Side chains at the interface of a minibinder and a bacterial Rieske protein

The binder covers a surface made mostly of beta strands, where the target's N-terminal stretch lies beside its C-terminal end. The target is a bacterial Rieske domain-containing protein, possibly one domain of it.

Target sequence: MGVSYIPVCRLGEIAAGELKPIEIGDRQLLLVQVDGGYAAFARECPHEAADLATGVVEGSRVRCANHGYCFDLTTGECQLPKGGPPLTTLPVEVRGEEICIKLEW

The starting design is a minibinder of 73 residues: QLNLNDALRIRLEDGGLVFEPGRPGQTSARRLRREAREFVRELRRRRGREDDRDARMLLIIARHMARYYAARQ

Co-folded model of the target and the binder:
Amino acid sequence: MGVSYIPVCRLGEIAAGELKPIEIGDRQLLLVQVDGGYAAFARECPHEAADLATGVVEGSRVRCANHGYCFDLTTGECQLPKGGPPLTTLPVEVRGEEICIKLEW
Amino acid sequence: QLNLNDALRIRLEDGGLVFEPGRPGQTSARRLRREAREFVRELRRRRGREDDRDARMLLIIARHMARYYAARQ
Repeated sequence: MGVSYIPVCRLGEIAAGELKPIEIGDRQLLLVQVDGGYAAFARECPHEAADLATGVVEGSRVRCANHGYCFDLTTGECQLPKGGPPLTTLPVEVRGEEICIKLEW
Repeated sequence: QLNLNDALRIRLEDGGLVFEPGRPGQTSARRLRREAREFVRELRRRRGREDDRDARMLLIIARHMARYYAARQ
């Protein structure tokens, strides 16, 4: 079992509303600004593998452009429709000027 | 506890390996990747029946850190 917090972005490198692609190994992730900080999550929508980079971030939620599935980025819970498949999220921590994500294996 | 120059710190906690980003020093991306491969080689040499997952993740993280720092120099 291993863990690492790795930097993926500096504070000034991401704009409000931007869904920033992050690639680590074979993981495709998105980083976004949310209320109260930042969120990192799987780029592939869990419903039908739509590219969430084409979606919209509002507050602490992302809405998939394909079928309008909406996810809470704090918990990964699918909120619309309720009971839908969850979105994989990763913990985010700001260290100095760097936005870091937590990797576990 | 082992260190891979200033860019990556490795220590053992609670039976697992923790890889922490260090401070980017004057270490080039090439040197960071080389040192990570050398550490992986040593780790694999010492393992009897351990999972190779830690070695694979070290290489992935080292590659990421090399790209990350290079883009910001």

All structures and binding outcomes here are computed, and none has been checked by experiment.

The binder's second strand pairs with the target's backbone at Met1 and Val3. Its second helix lies across the neighbouring surface, from the target's Trp105 past Ile6 and Pro7 to Arg10 and Glu13. Each step mutates the best design so far and is compared with it.

We begin with F19V, and this variant is predicted to bind the target better. In the binder's strand, Phe19 rests against the target's Trp105. Valine gives up that contact but keeps the backbone hydrogen bonds to Val3 and Ser4, and the binder's Leu17 now reaches Trp105. The smaller side chain, well suited to a strand, may let its neighbours settle. F19V is carried forward.

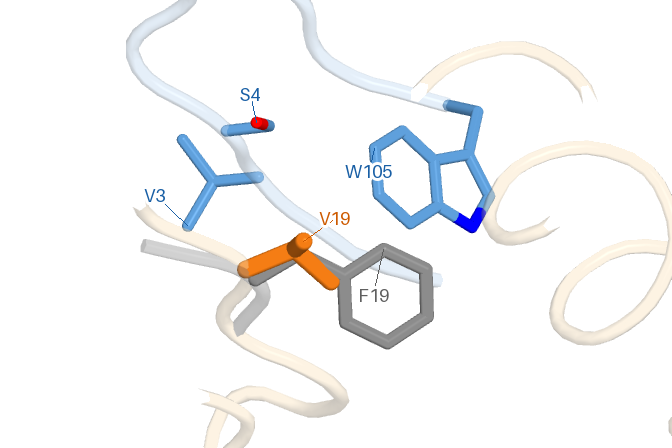
F19V is shown with the old side chain in gray, the new one in orange, and the target's Val3, Ser4 and Trp105 in blue. Here and below, any dashes link polar atoms that lie close in one sampled model; some don't hold up in repeat predictions, and the text doesn't count them.

Applied to this binder, the helix mutation I61H is predicted to be beneficial. Isoleucine contacts the target's Ile6 and Trp105. Histidine keeps both, adds Leu103 and Ser4, and hydrogen-bonds to Ser4, while the strand pairing extends to the target's Tyr5. A ring with a polar edge probably suits a hydrophobic site that contains a hydroxyl. I61H is kept.

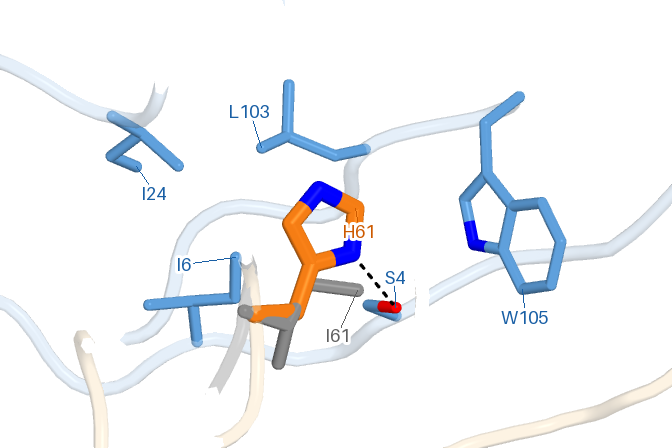
I61H is shown among the target's Ser4, Ile6, Ile24, Leu103 and Trp105.

The G16K variant is expected to perform worse than the best design so far. In the binder's strand, Gly16 only grazes the target's Met1, whereas lysine lies against Gly2 and Val3 and forms a salt bridge with Glu104. These added contacts do not explain the loss.

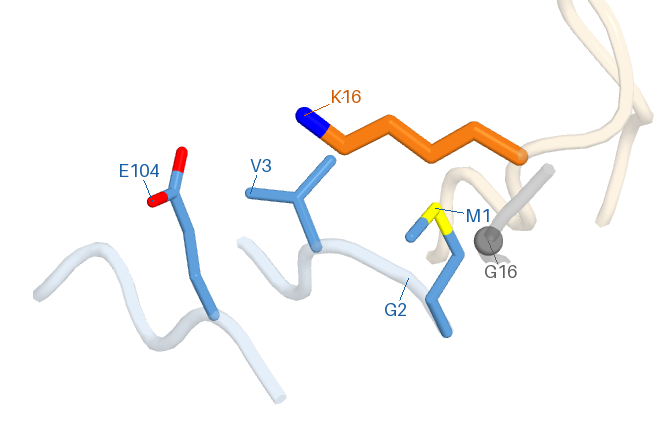
G16K is shown beside the target's Met1, Gly2, Val3 and Glu104.

Next comes E20F, which greatly hurts predicted binding. Both side chains at this strand position touch the target's Tyr5, but only glutamate forms a salt bridge with Arg95. Phenylalanine merely leans on the arginine, which seems a poor substitute for an opposite charge.

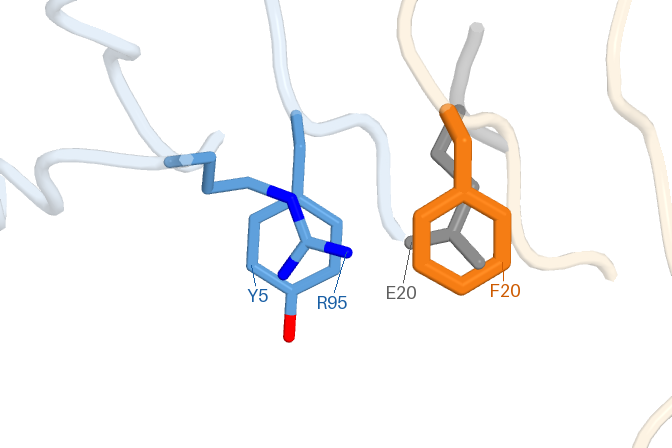
E20F is shown with the target's Tyr5 and Arg95.

The binder bearing I60T is modelled to engage the target about as tightly as the best design so far. Isoleucine and threonine alike only brush the target's Gly25 from the helix, so the added polarity apparently costs little. The design retains Ile60.

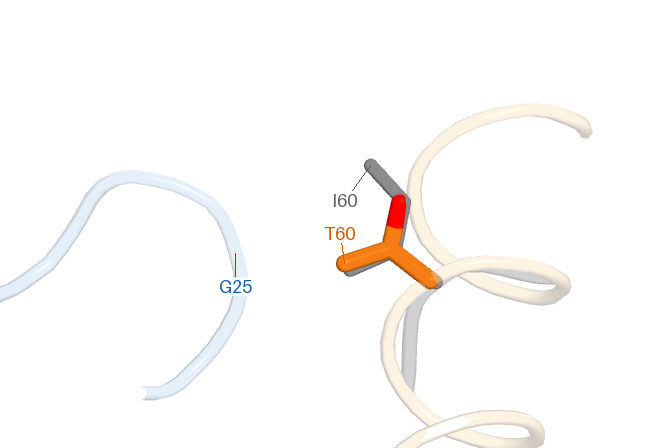
I60T is shown near the target's Gly25.

For D54Y with H64N, both in the helix, the computed result is a large loss. Asp54 hydrogen-bonds to the backbone of the target's Met1 and touches Trp105, while His64 bonds to the target's backbone at Glu23 and Gly25 and touches Ile24. The variant cannot be placed reliably on the target, so its contacts are unknown, and neither mutation can be blamed alone.

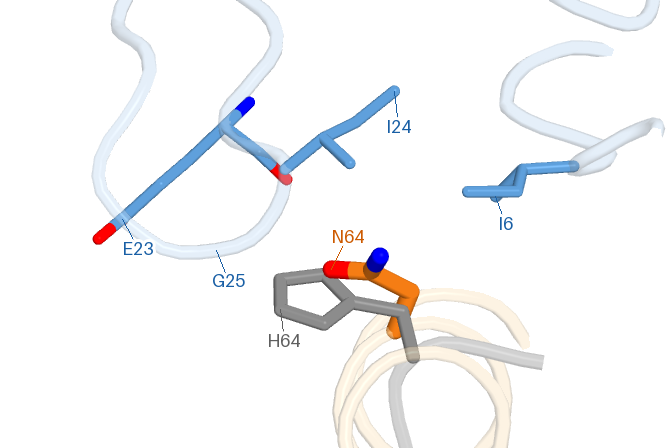
H64N is shown with the target's Ile6, Glu23, Ile24 and Gly25.

The Y68R variant is predicted to bind far worse. From the helix, Tyr68 covers the target's Pro7, Val8, Cys9 and Glu98. With arginine, no dependable bound structure emerges. This largely nonpolar patch probably needs a broad ring more than a positive partner for Glu98.

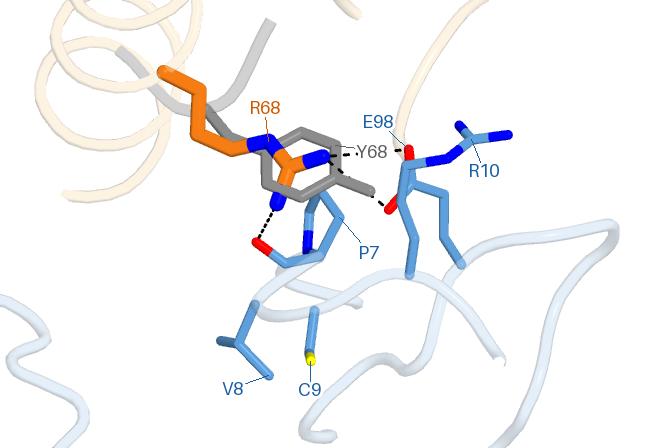
Y68R is shown against the target's Pro7, Val8, Cys9, Arg10 and Glu98.

In the binder's strand, L17V is predicted to be strongly detrimental. Valine keeps leucine's backbone hydrogen bonds to the target's Met1 and Val3 and still touches Trp105. The contacts leave the loss unexplained, although a shorter side chain that branches close to the backbone may fit less well.

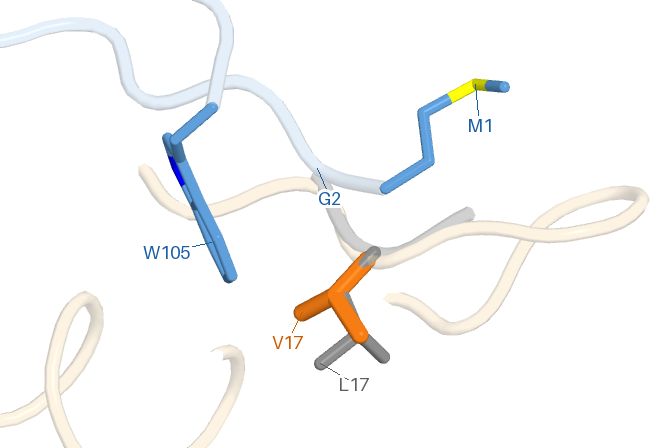
L17V is shown beside the target's Met1, Gly2 and Trp105.

Against the target, the I60L variant is expected to perform far worse than the best design so far. Leucine presses on the target's Gly25, which isoleucine only skims. Meanwhile the binder's Asp54 and His61 stop packing against Trp105, and Asp54 trades its hydrogen bond to Met1 for one to Trp105. The new shape may nudge the helix out of position.

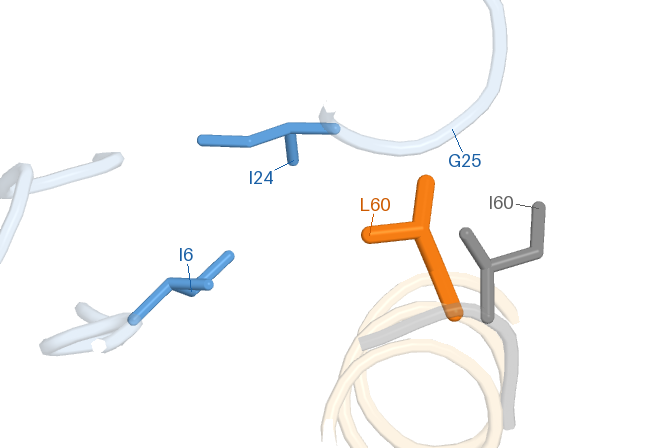
I60L is shown with the target's Ile6, Ile24 and Gly25.

The next step combines L17K and R72E, which greatly hurts modelled binding. Lys17 preserves the strand pairing but loses leucine's contact with the target's Trp105. At the helix end, Glu72 replaces arginine's salt bridge to the target's Glu13 with a repulsion, though it also removes a like-charge approach to Arg10. Either mutation could account for the loss.

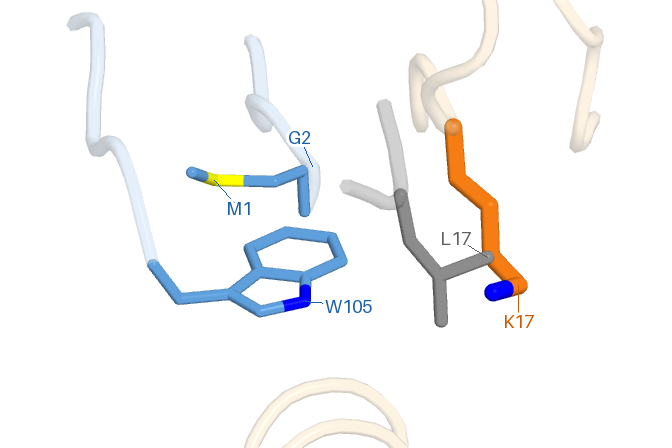
L17K is shown near the target's Met1, Gly2 and Trp105.

The binder bearing I60N is predicted to engage the target less tightly. Asparagine, like isoleucine, hardly reaches the target's Gly25, so contacts offer little explanation. Since threonine is tolerated here, shape is a likelier cause than polarity.

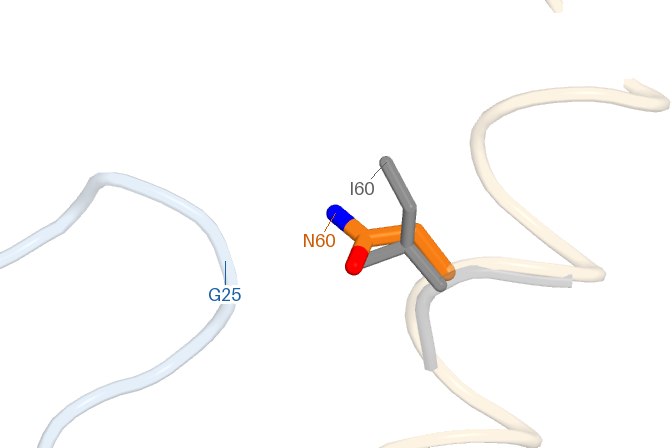
I60N is shown beside the target's Gly25.

For L17I with V18P, the computed result is a large loss. In the strand, Leu17 pairs with the target's Met1 and Val3 and touches Trp105, and Val18 rests on the target's Val3 and Tyr5. The variant has no trustworthy placement. Proline lacks an amide hydrogen and tends to disrupt strands, but isoleucine may also contribute, since it branches as valine does in L17V.

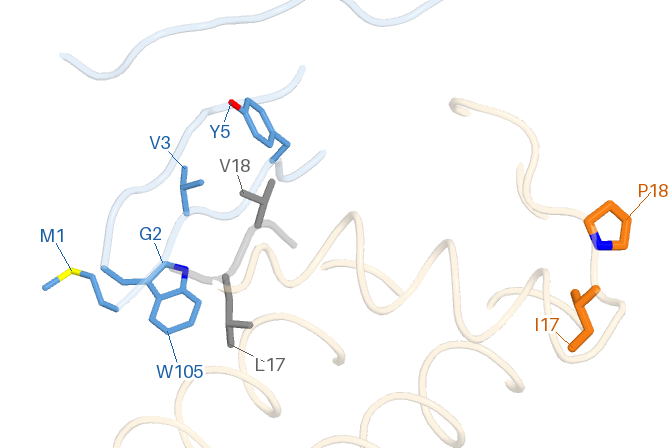
L17I and V18P are laid onto the earlier design's pose, with the target's Met1, Gly2, Val3, Tyr5 and Trp105.

The I60G variant is expected to bind worse. Glycine loses even the faint contact with the target's Gly25 and may loosen the helix. Taken together, the variants at position 60 suggest a preference for branching at the beta carbon, which isoleucine and threonine share and leucine, asparagine and glycine lack.

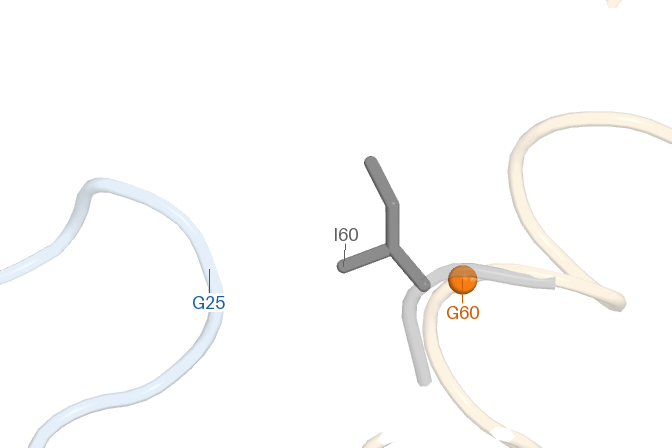
I60G is shown with the target's Gly25.

Applied together, G16K and L58I are predicted to be beneficial. Lys16 lies along the target's Met1, Gly2 and Val3, where glycine scarcely makes contact. In the helix, Ile58 reaches the target's Trp105, whereas leucine has no lasting partner. Because G16K alone does worse in the same design, the gain appears to depend on L58I, though we cannot tell whether lysine helps once isoleucine is present. Both mutations are carried forward.

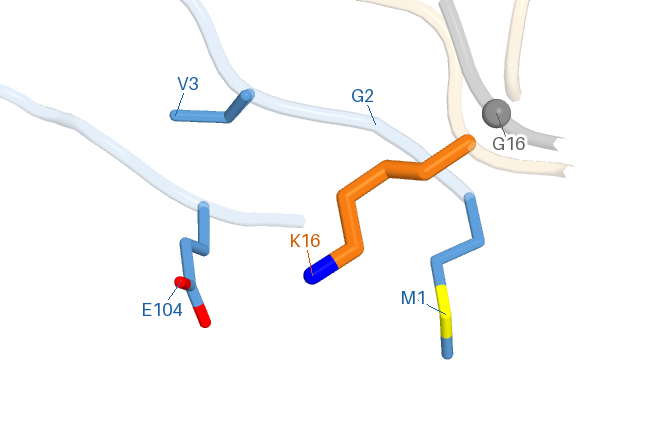
G16K is shown with the target's Met1, Gly2, Val3 and Glu104.

The variant with D51A and H64S is modelled to perform better than the best design so far. Both mutations lie in the helix, and position 51 has no stable target contact before or after. His64 touches the target's Ile6 and Ile24 and bonds to the backbone of Glu23, while serine only skirts that area. Contacts do not explain the gain. Alanine may stabilize the helix, but the two effects cannot be separated. Both mutations are kept.

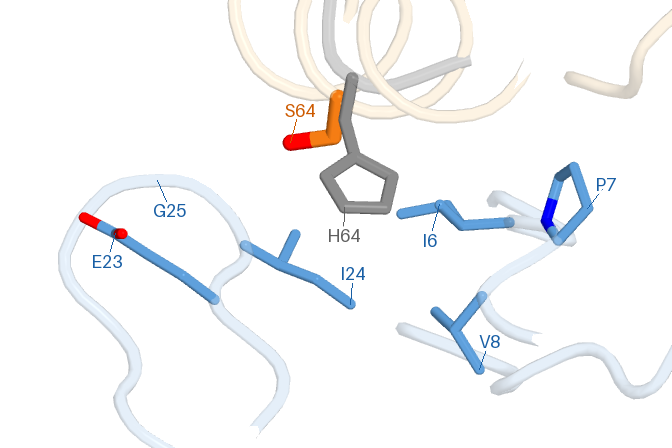
H64S is shown among the target's Ile6, Pro7, Val8, Glu23, Ile24 and Gly25.

We turn to I58R, which severely hurts predicted binding. Ile58 sits against the target's Trp105, and with arginine the binder finds no reliable position. A long, charged side chain probably cannot fit where the compact hydrophobic one does.

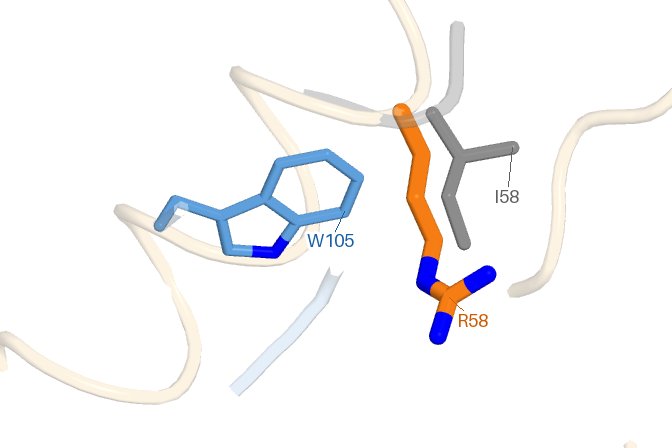
I58R is shown beside the target's Trp105.

The binder bearing H61V is expected to engage the target less tightly. Valine still touches the target's Ser4, Ile6 and Trp105, but loses Leu103 and the hydrogen bond to Ser4. The strand pairing with the target's Tyr5 also disappears. This mirrors I61H and suggests that histidine offers reach and polarity that both aliphatic residues lack.

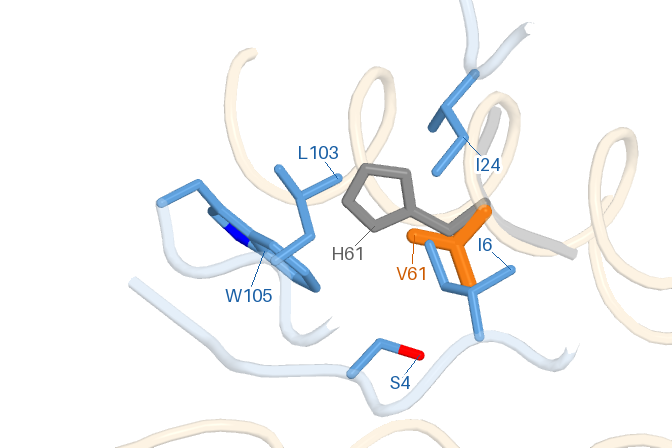
H61V is shown among the target's Ser4, Ile6, Ile24, Leu103 and Trp105.

For L17W with I58V, the computed result is approximate parity with the best design so far. Trp17 keeps the strand pairing and touches the target's Trp105, which Leu17 no longer does in this design. Val58 contacts Trp105 as isoleucine does, but the binder's Arg53 loses its contact there, and Asp54 exchanges a hydrogen bond for packing. Gains and losses may cancel, and neither mutation is adopted.

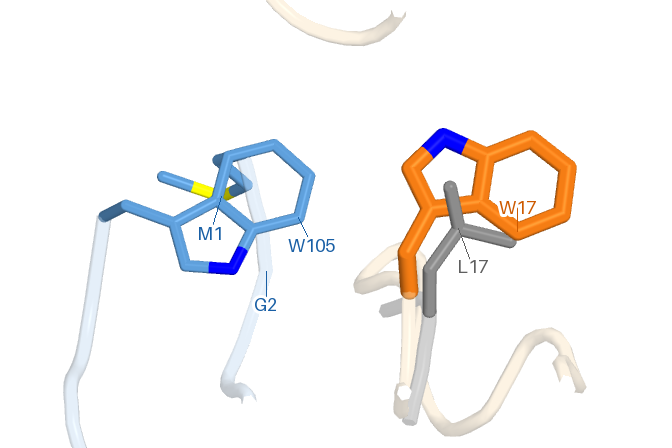
L17W is shown with the target's Met1, Gly2 and Trp105.

The best design overall carries G16K, F19V, D51A, L58I, I61H and H64S. It is predicted to bind far better than the starting design, and its interface is modelled with confidence.

Its sequence is: QLNLNDALRIRLEDGKLVVEPGRPGQTSARRLRREAREFVRELRRRRGREADRDARMILIHARSMARYYAARQ

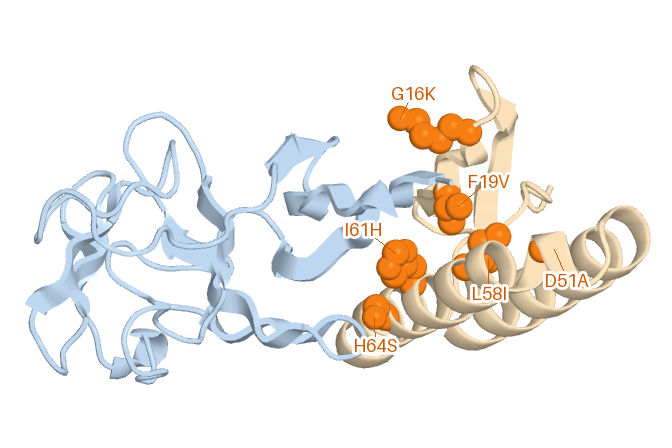
The whole complex shows the target in pale blue and the binder in pale orange, with side chains that differ from the start as orange spheres.

Against this target, the predictions favor a binder strand that pairs with the target's Met1, Val3 and Tyr5. Along that strand they favor leucine at 17, valines at 18 and 19, and a glutamate at 20 facing the target's Arg95. In the helix they favor a compact hydrophobic residue at 58 against the target's Trp105, a histidine at 61 that both packs and hydrogen-bonds to Ser4, a beta-branched residue at 60, and a tyrosine at 68 over the target's Pro7 and Val8. The binder's Asp54 and Arg72 supply polar contacts, and Ala51 and Ser64 are favored as a pair, but none of these positions is tested alone.

The predictions disfavor arginine at 58 or 68, phenylalanine at 19 or 20, valine at 17 or 61, and leucine, asparagine or glycine at 60. With less certainty, because they come from paired mutations, they also argue against lysine at 17, proline within the pairing strand, and a negative charge beside the target's Glu13.